Target, kinase-associated protein B from Bacillales: MIQTGTMVTALYKTGKYIGQVVNIKNDKALVEVHAVLKHPDQGDLHQYKQSDVGFFHQRKALAFQEKTWAPLSTVSAYEGEVPLYDHSLQTALTALEDVLKQRGDEWSARSLMCLESLKKEYVSLR

Starting design, a 64-residue minibinder: LLEELRKYFGFDPNDPDLYDLYSRIDILIVEDGMSIKAAIRQVAKEANVDFKALKYYAIYYFNQ

This is the structural model for those sequences.
């Protein structure tokens, strides 16, 4: 049963997080992030053409204690241990990098460049 | 940009059905490991909506 105070996993824009529900409204839960399970994917796979030109977006993981509204359909109760945020972020980054290195295509190479840039941002924010 | 897309495709960017579609796309990516393109194509088929329209709105949403 998902209610205020429930520890959950939640999805937000291709990322997966462990957090605590701090409010529920309509079909959404306000989730306070405690750990990262899956780092968000980088880039939007299909750029607008020009009139429709896009660009390859960096997408940061939500920060420790950052709150975001997640759709209840993406929220599940979580009963496991909650890792330390910094460790979870490093684990999630490594997991995503390993997947991208194994794929080895041009999209994956661009995504890896984004992750290298984000690592510098995560360190500089400390 | 969303207002122009709404006029062209006839969708309201604030339509609750679009929000449900974005959530479904997100689930397919994160839980099923789909690429965002494949996820968008599948959701457009499931919901019987235009693939190009959903793609434009979803890309905008996920890049916010």
């Amino acid at each position: 049963m998902i209610q205020t105070g429930t520890m959950v996993t939640a999805l937000y824009k291709t990322g997966k997080y462990i957090g605590q529900v701090v409010n529920i409204k309509n079909d959404k839960a306000l989730v306070e992030v405690h750990a990262v399970l899956k780092h968000p994917d980088q880039g939007d796979l299909h750029q607008y053409k020009q009139s429709d030109v896009g660009f390859f977006h960096q997408r940061k993981a939500l920060a420790f204690q950052e709150k975001t509204w997640a759709p209840l359909s993406t929220v599940s109760a979580y009963e496991g241990e909650v890792p330390l945020y910094d460790h979870s972020l490093q684990t999630a980054l490594t997991a995503l990098e390993d997947v991208l290195k194994q794929r080895g295509d041009e999209w994956s190479a661009r995504s890896l460049m984004c992750l290298e840039s984000l690592k510098k941002e995560y360190v500089s924010l400390r | 940009l969303l207002e122009e897309l709404r006029k062209y495709f006839g969708f309201d960017p604030n339509d609750p059905d679009l929000y449900d579609l974005y959530s479904r796309i997100d689930i397919l990516i994160v839980e099923d490991g789909m690429s965002i393109k494949a996820a968008i194509r599948q959701v457009a088929k499931e919901a019987n909506v235009d693939f190009k329209a959903l793609k434009y709105y979803a890309i905008y949403y996920f890049n916010q």

The site centres on the target's K13–T14 loop. Binder helix 2 lies across it, reaching target L11, K16, K28, P71 and T74, while binder helices 3 and 4 meet target D44, L45, H57 and R59. All structures and binding effects here are predicted by computation; none is measured.

## Mutant 1: Y61W+F62Y

Binder Y61 rests against target K13, and binder F62 against target K13 and T14. Where Y61W+F62Y is made, predicted affinity climbs.

W61 adds contact with target Y12, and Y62 with target L45, while their backbone hydrogen bonds to target K13 and R59 persist. The larger rings probably cover more nonpolar surface, though neither is tested alone. This mutant becomes the parent sequence, the base for further mutations.

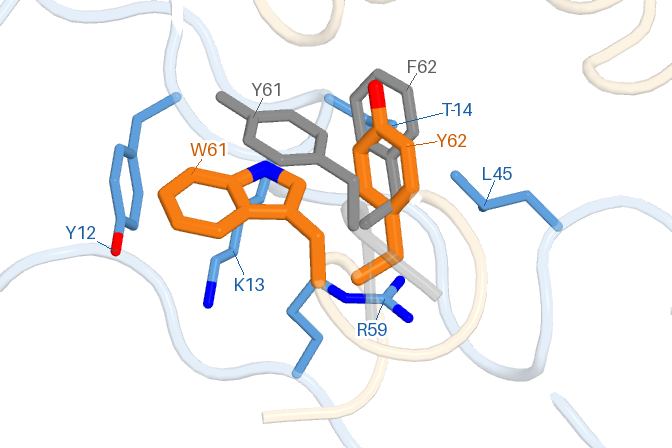
Y61W+F62Y, with old side chains gray, new ones orange, and target Y12, K13, T14, L45 and R59 blue. Only one of the repeated predictions is pictured each time, with dashes for its possible hydrogen bonds; the description keeps to bonds found in a majority of the models.

## Mutant 2: S35T+Y62I

Binder S35 sits in a loop without lasting target contact; Y62, on helix 4, touches target K13, T14 and L45. In the modelled complex, S35T+Y62I is a strongly affinity-reducing change.

T35 remains uninvolved, and I62 touches only target R59. A short, branched side chain probably cannot span the surface the ring covers. The parent sequence stays.

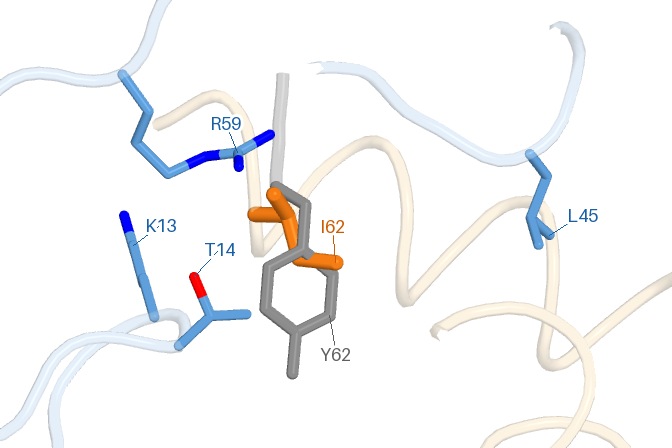
Y62I beside target K13, T14, L45 and R59.

## Mutant 3: Y62L+N63S

Binder Y62 covers target K13, T14 and L45, and its neighbour N63 hydrogen-bonds to target D44 and H57. Set against the parent sequence, Y62L+N63S is predicted to be a much weaker binder.

L62 loses target T14 and L45, S63 only grazes its former partners, and binder W61 leaves target Y12. Lost ring packing and lost hydrogen bonds may both contribute. Neither mutation is kept.

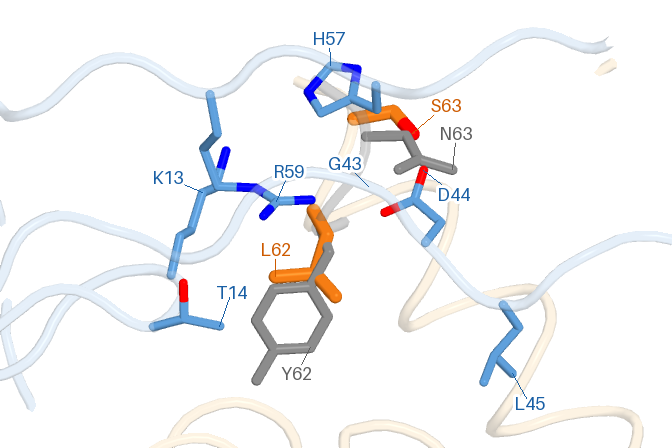
Y62L+N63S among target K13, T14, D44, L45, H57 and R59.

## Mutant 4: D20E+W61E

Binder D20, on helix 2, forms a salt bridge with target K28, while binder W61 lies against target Y12 and K13. Versus the parent sequence, D20E+W61E is expected to be by far the weaker binder.

No reliable pose emerges, so the new contacts are unknown. D20E preserves the charge, making the loss of the tryptophan ring the likelier cause. The parent sequence stands.

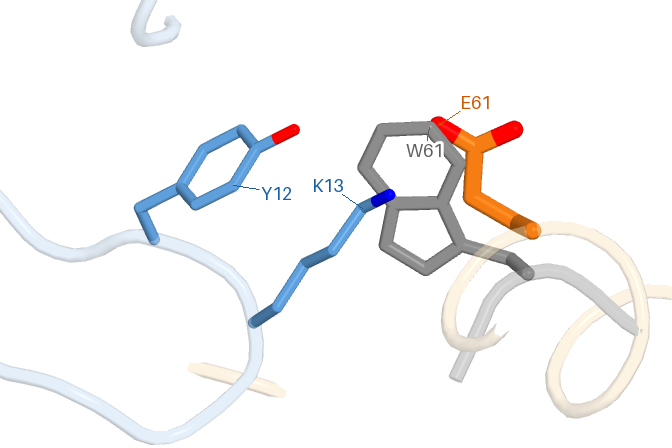
W61E next to target Y12 and K13.

## Mutant 5: Y19V+W61D

Binder Y19, on helix 2, only brushes target K28 and P71; binder W61 contacts target Y12 and K13. The complex bearing Y19V+W61D is predicted to be far looser than with the parent sequence.

The binder cannot be placed with confidence. Aspartate might seem a good partner for target K13, but that lysine's hydrocarbon stem may prefer a ring. Y19V could also contribute, and both are dropped.

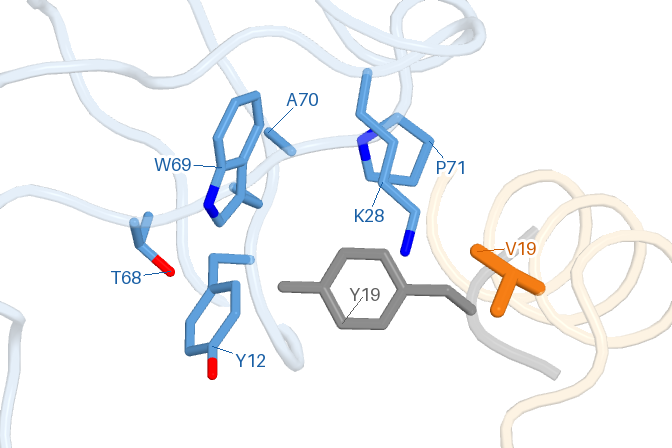
Y19V near target K28, W69 and P71.

## Mutant 6: Y19M+Y62D

Binder Y19 skims target K28 and P71, and binder Y62 leans on target K13, T14 and L45. As I read the prediction, Y19M+Y62D is a large loss for binding.

The pose is too uncertain to explain this. One possibility is that a small, charged aspartate is costly to bury beside target L45. The parent sequence is unchanged.

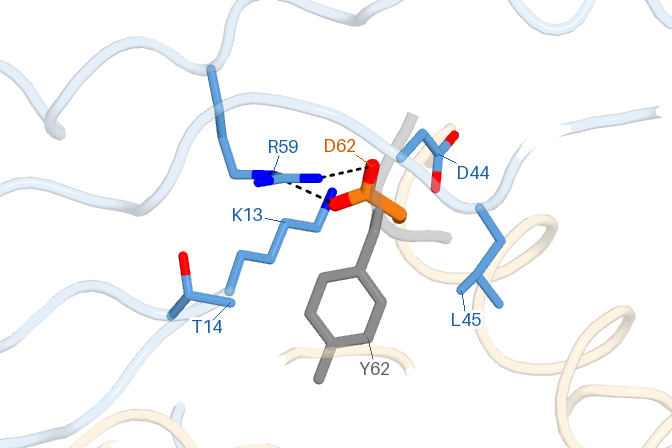
Y62D with target K13, T14, D44, L45 and R59.

## Mutant 7: V30N+Y62E

Binder V30, on helix 2, sits against target L11 and T14, and binder Y62 shares that threonine while reaching target K13 and L45. Where V30N+Y62E is made, computed affinity falls steeply.

No dependable arrangement is found. Both mutations put polar groups into largely nonpolar contacts, where they probably shed water without compensation. Neither carries forward.

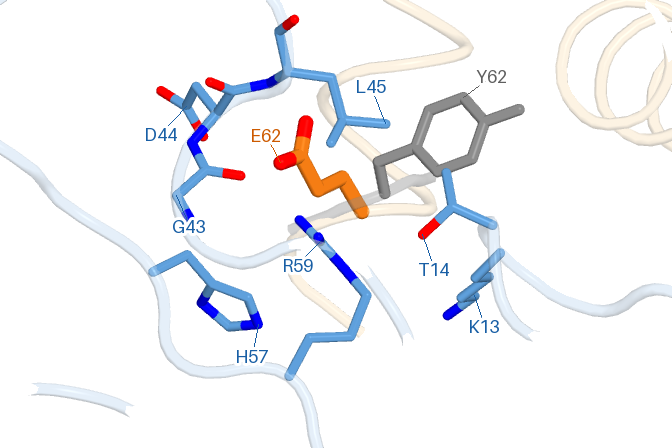
Y62E, overlaid on the parent sequence's pose, with target K13, T14, L45 and R59.

## Mutant 8: K7E+Y19L

Binder K7, on helix 1, has no regular target partner, and Y19 makes only glancing contact with target K28 and P71. In the modelled complex, K7E+Y19L is an affinity-enhancing change.

L19 settles against target K28, W69 and P71, while E7 stays out of the interface. Leucine plausibly fits this patch better than tyrosine, although the charge reversal could help at a distance. This is the new parent sequence.

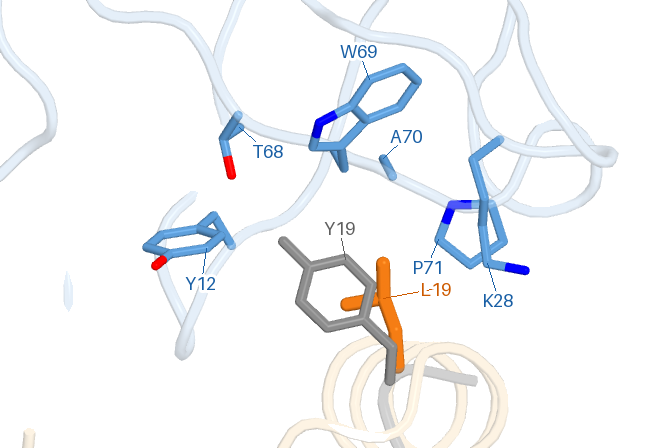
Y19L beside target K28, W69 and P71.

## Mutant 9: L19P+K37T

Binder L19 contacts target K28, W69 and P71; binder K37, on helix 3, touches target Q47. Set against the parent sequence, L19P+K37T is predicted to be a much weaker binder.

P19 holds no lasting contact, and T37 merely brushes target H46. Besides giving up the leucine's packing, proline lacks a backbone NH and may distort helix 2. Both mutations are discarded.

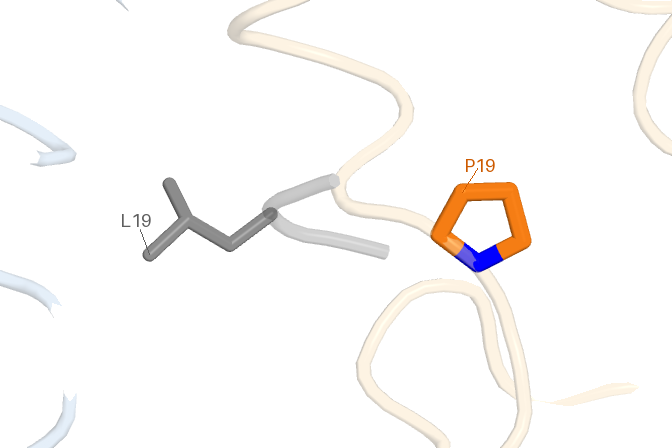
L19P, with the old binder overlaid on the new pose and no target residue near enough to draw.

## Mutant 10: L19F+D26I+I36E

Binder L19 lies on target K28, W69 and P71. Binder D26, on helix 2, hydrogen-bonds to the backbone of target K13 and T14, and binder I36, on helix 3, meets target L45. Versus the parent sequence, L19F+D26I+I36E is expected to bind far more weakly.

Without a trustworthy pose, the cause stays open. Isoleucine cannot make aspartate's side-chain hydrogen bonds, and glutamate is probably a poor partner for leucine. The parent sequence stays.

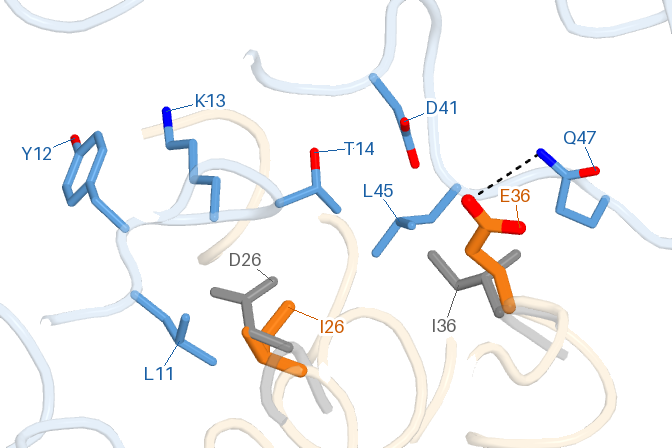
D26I+I36E with target L11, K13, T14 and L45.

## Mutant 11: S23F+D26Q

On binder helix 2, S23 sits against target P71 and T74, one turn from where D26 holds the target's K13–T14 backbone. The modelled complex bearing S23F+D26Q is much looser than with the parent sequence.

Its geometry is unresolved. Phenylalanine may crowd a spot sized for serine, and the longer, neutral glutamine may miss the backbone bonds. Neither is retained.

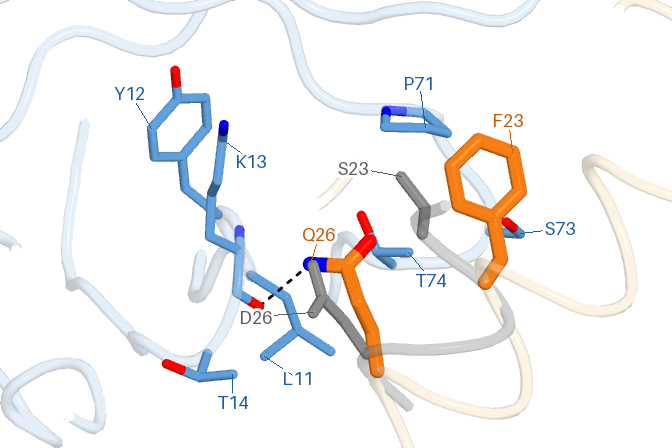
S23F+D26Q near target K13, T14, P71 and T74.

## Mutant 12: D20W+D26S

Binder D20 pairs with target K28; binder D26 touches target L11 and bonds to the backbone of target K13 and T14. On my reading of the model, D20W+D26S is a major loss for binding.

W20 finds no stable partner, and S26 keeps only the bond to target K13. Binder Y22 gains contact with target K13 and P71, while binder S23 trades target P71 and T74 for S73. Helix 2 seems to shift as its polar anchors weaken. The parent sequence stands.

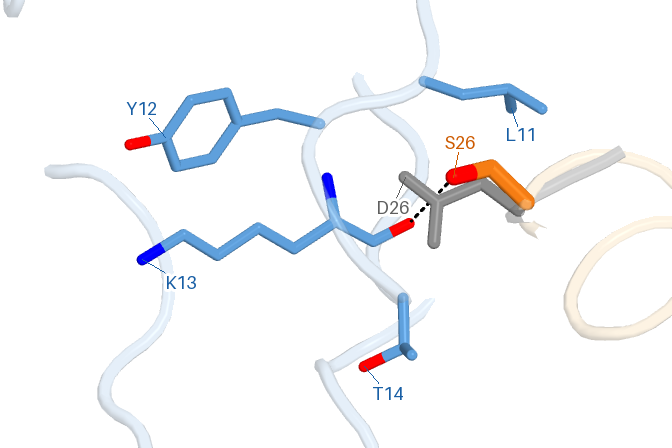
D26S beside target L11, Y12, K13 and T14.

## Mutant 13: W61E+N63Q

On binder helix 4, W61 rests on target Y12 and K13, and N63 on target H57. Where W61E+N63Q is made, predicted affinity drops sharply.

No convincing pose results. As in mutants 4 and 5, an acid replaces the tryptophan, and the different companion mutations point to the lost ring as the common cause. Both mutations are dropped.

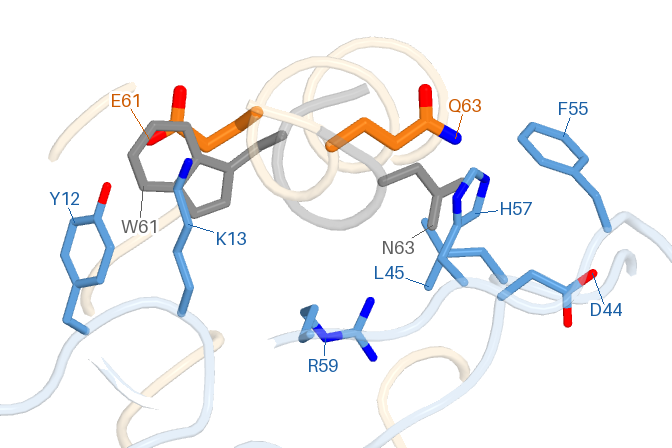
W61E+N63Q among target Y12, K13, D44, H57 and R59.

## Mutant 14: I36M+Y62G

Binder I36 and Y62 both contact target L45, and the tyrosine also covers target K13 and T14. For the computed complex, I36M+Y62G is a strongly affinity-reducing change.

The binder's placement is uncertain. Methionine remains hydrophobic, whereas glycine removes the whole side chain and may fray helix 4, so Y62G is the likelier cause. The parent sequence is unchanged.

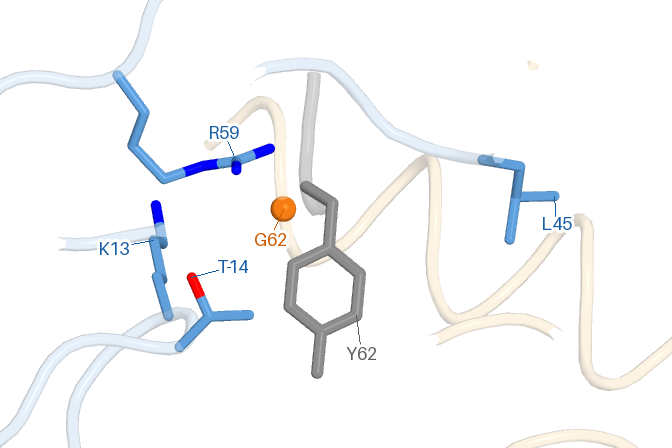
Y62G with target K13, T14, L45 and R59.

## Mutant 15: D26Y+Y62D

Binder D26 and Y62 both engage target K13 and T14, the first through hydrogen bonds and the second through packing. Set against the parent sequence, D26Y+Y62D is predicted to be a far weaker binder.

No reliable contacts can be read. The mutant still has an acid and a ring, but in swapped places, which suggests that each suits its own spot. Neither mutation is kept.

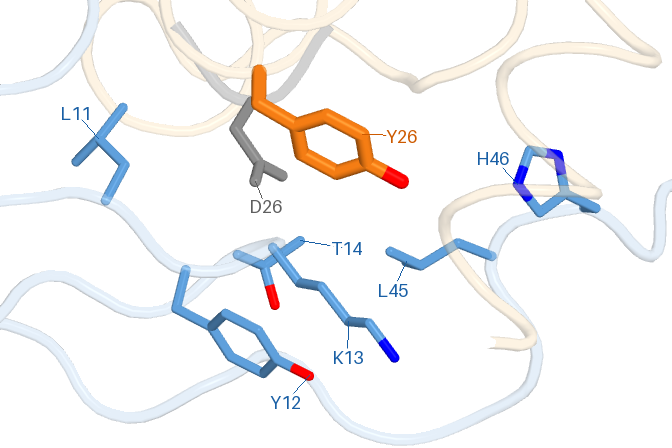
D26Y near target L11, Y12, K13 and T14.

## Mutant 16: Y22V+S35E+I36M

Binder Y22, on helix 2, and the loop residue S35 have no persistent target contact; binder I36 touches target L45. Versus the parent sequence, Y22V+S35E+I36M is expected to be the stronger binder.

M36 still meets target L45, V22 and E35 stay unengaged, and binder S23 loses target T74, so the contacts do not explain the gain. Flexible methionine may fit better, or the added negative charge may suit a lysine-rich site. All three join the parent sequence.

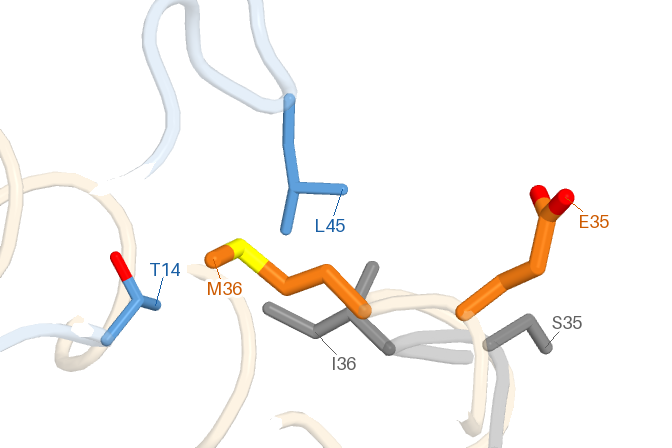
S35E+I36M with target T14 and L45.

## Mutant 17: D26T+I59M

Binder D26 bonds to the target's K13–T14 backbone, and binder I59, on helix 4, lies against target L45. The complex bearing D26T+I59M is predicted to be much looser than with the parent sequence.

T26 touches only target L11, and the salt bridge from binder D20 to target K28 disappears. M59 adds target H46 and Q47, but this extra packing apparently cannot replace the lost polar bonds. The parent sequence stays.

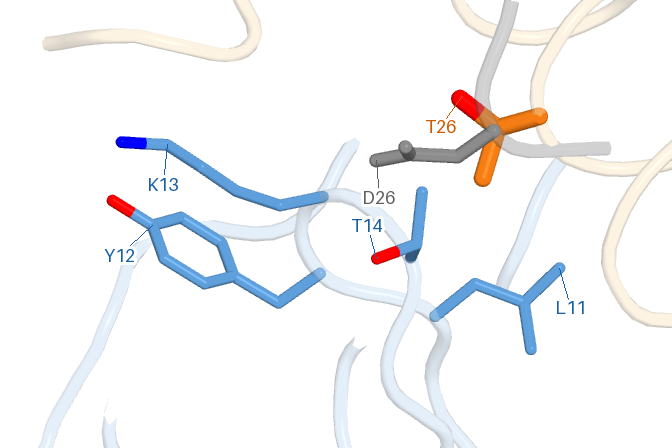
D26T beside target L11, Y12, K13 and T14.

## Mutant 18: D12Y+D20Q+I29V

Binder D12 is a loop residue with no regular target partner. On binder helix 2, D20 pairs with target K28 and I29 touches target T14. As I read the prediction, D12Y+D20Q+I29V is a large loss for binding.

Y12 stays unengaged, Q20 only grazes target D27 and P71, and V29 scarcely reaches target D41. Binder L19 also loses its packing, so the salt bridge and the longer isoleucine may help seat helix 2. None of these carries forward.

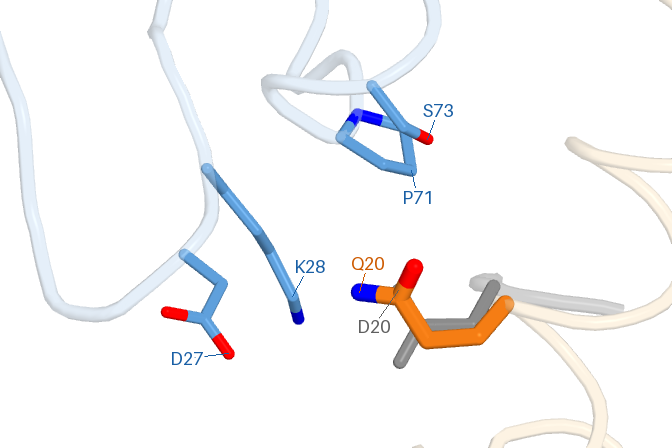
D20Q near target D27, K28, P71 and S73.

## The final design and what the target wants

The best design is mutant 16: LLEELREYFGFDPNDPDLLDLVSRIDILIVEDGMEMKAAIRQVAKEANVDFKALKYYAIYWYNQ

It carries K7E+Y19L+Y22V+S35E+I36M+Y61W+F62Y, has a confidently modelled interface, and is predicted to bind far better than the starting design.

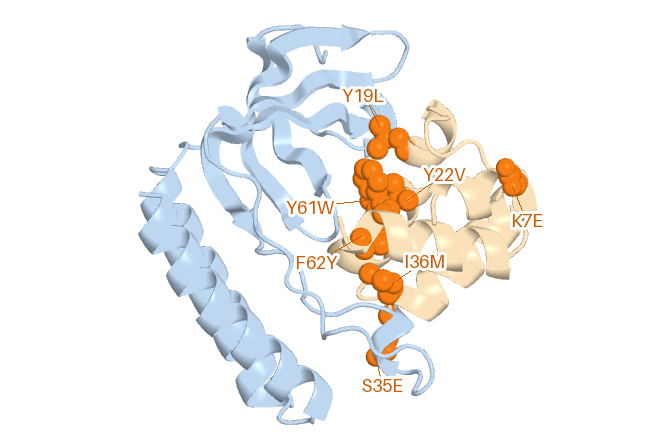
The whole final complex, with the target pale blue, the binder pale orange, and side chains that differ from the start as orange spheres.

The predictions favor a binder that holds the target's K13–T14 loop in two ways. Aspartate at binder position 26 hydrogen-bonds to the loop's backbone, and aromatic rings at 61 and 62, best as tryptophan and tyrosine, pack around target Y12, K13 and T14.

Around that core, they favor leucine at 19 for target K28, W69 and P71, aspartate at 20 for target K28, and a small residue at 23. Aliphatic side chains at 27, 29 and 30 cover target L11 and T14, and hydrophobic ones at 36, 40 and 59 surround target L45. Binder N63 hydrogen-bonds to target H46 and H57, and binder E31, never varied, pairs with target K16.

The predictions disfavor replacing D26, putting acids at 61 or 62, removing the ring at 62, placing proline at 19, and giving up the charge at 20. Every mutant combines several mutations, so these preferences are inferences, firmest at 26, 61 and 62, where the same pattern recurs with different companions.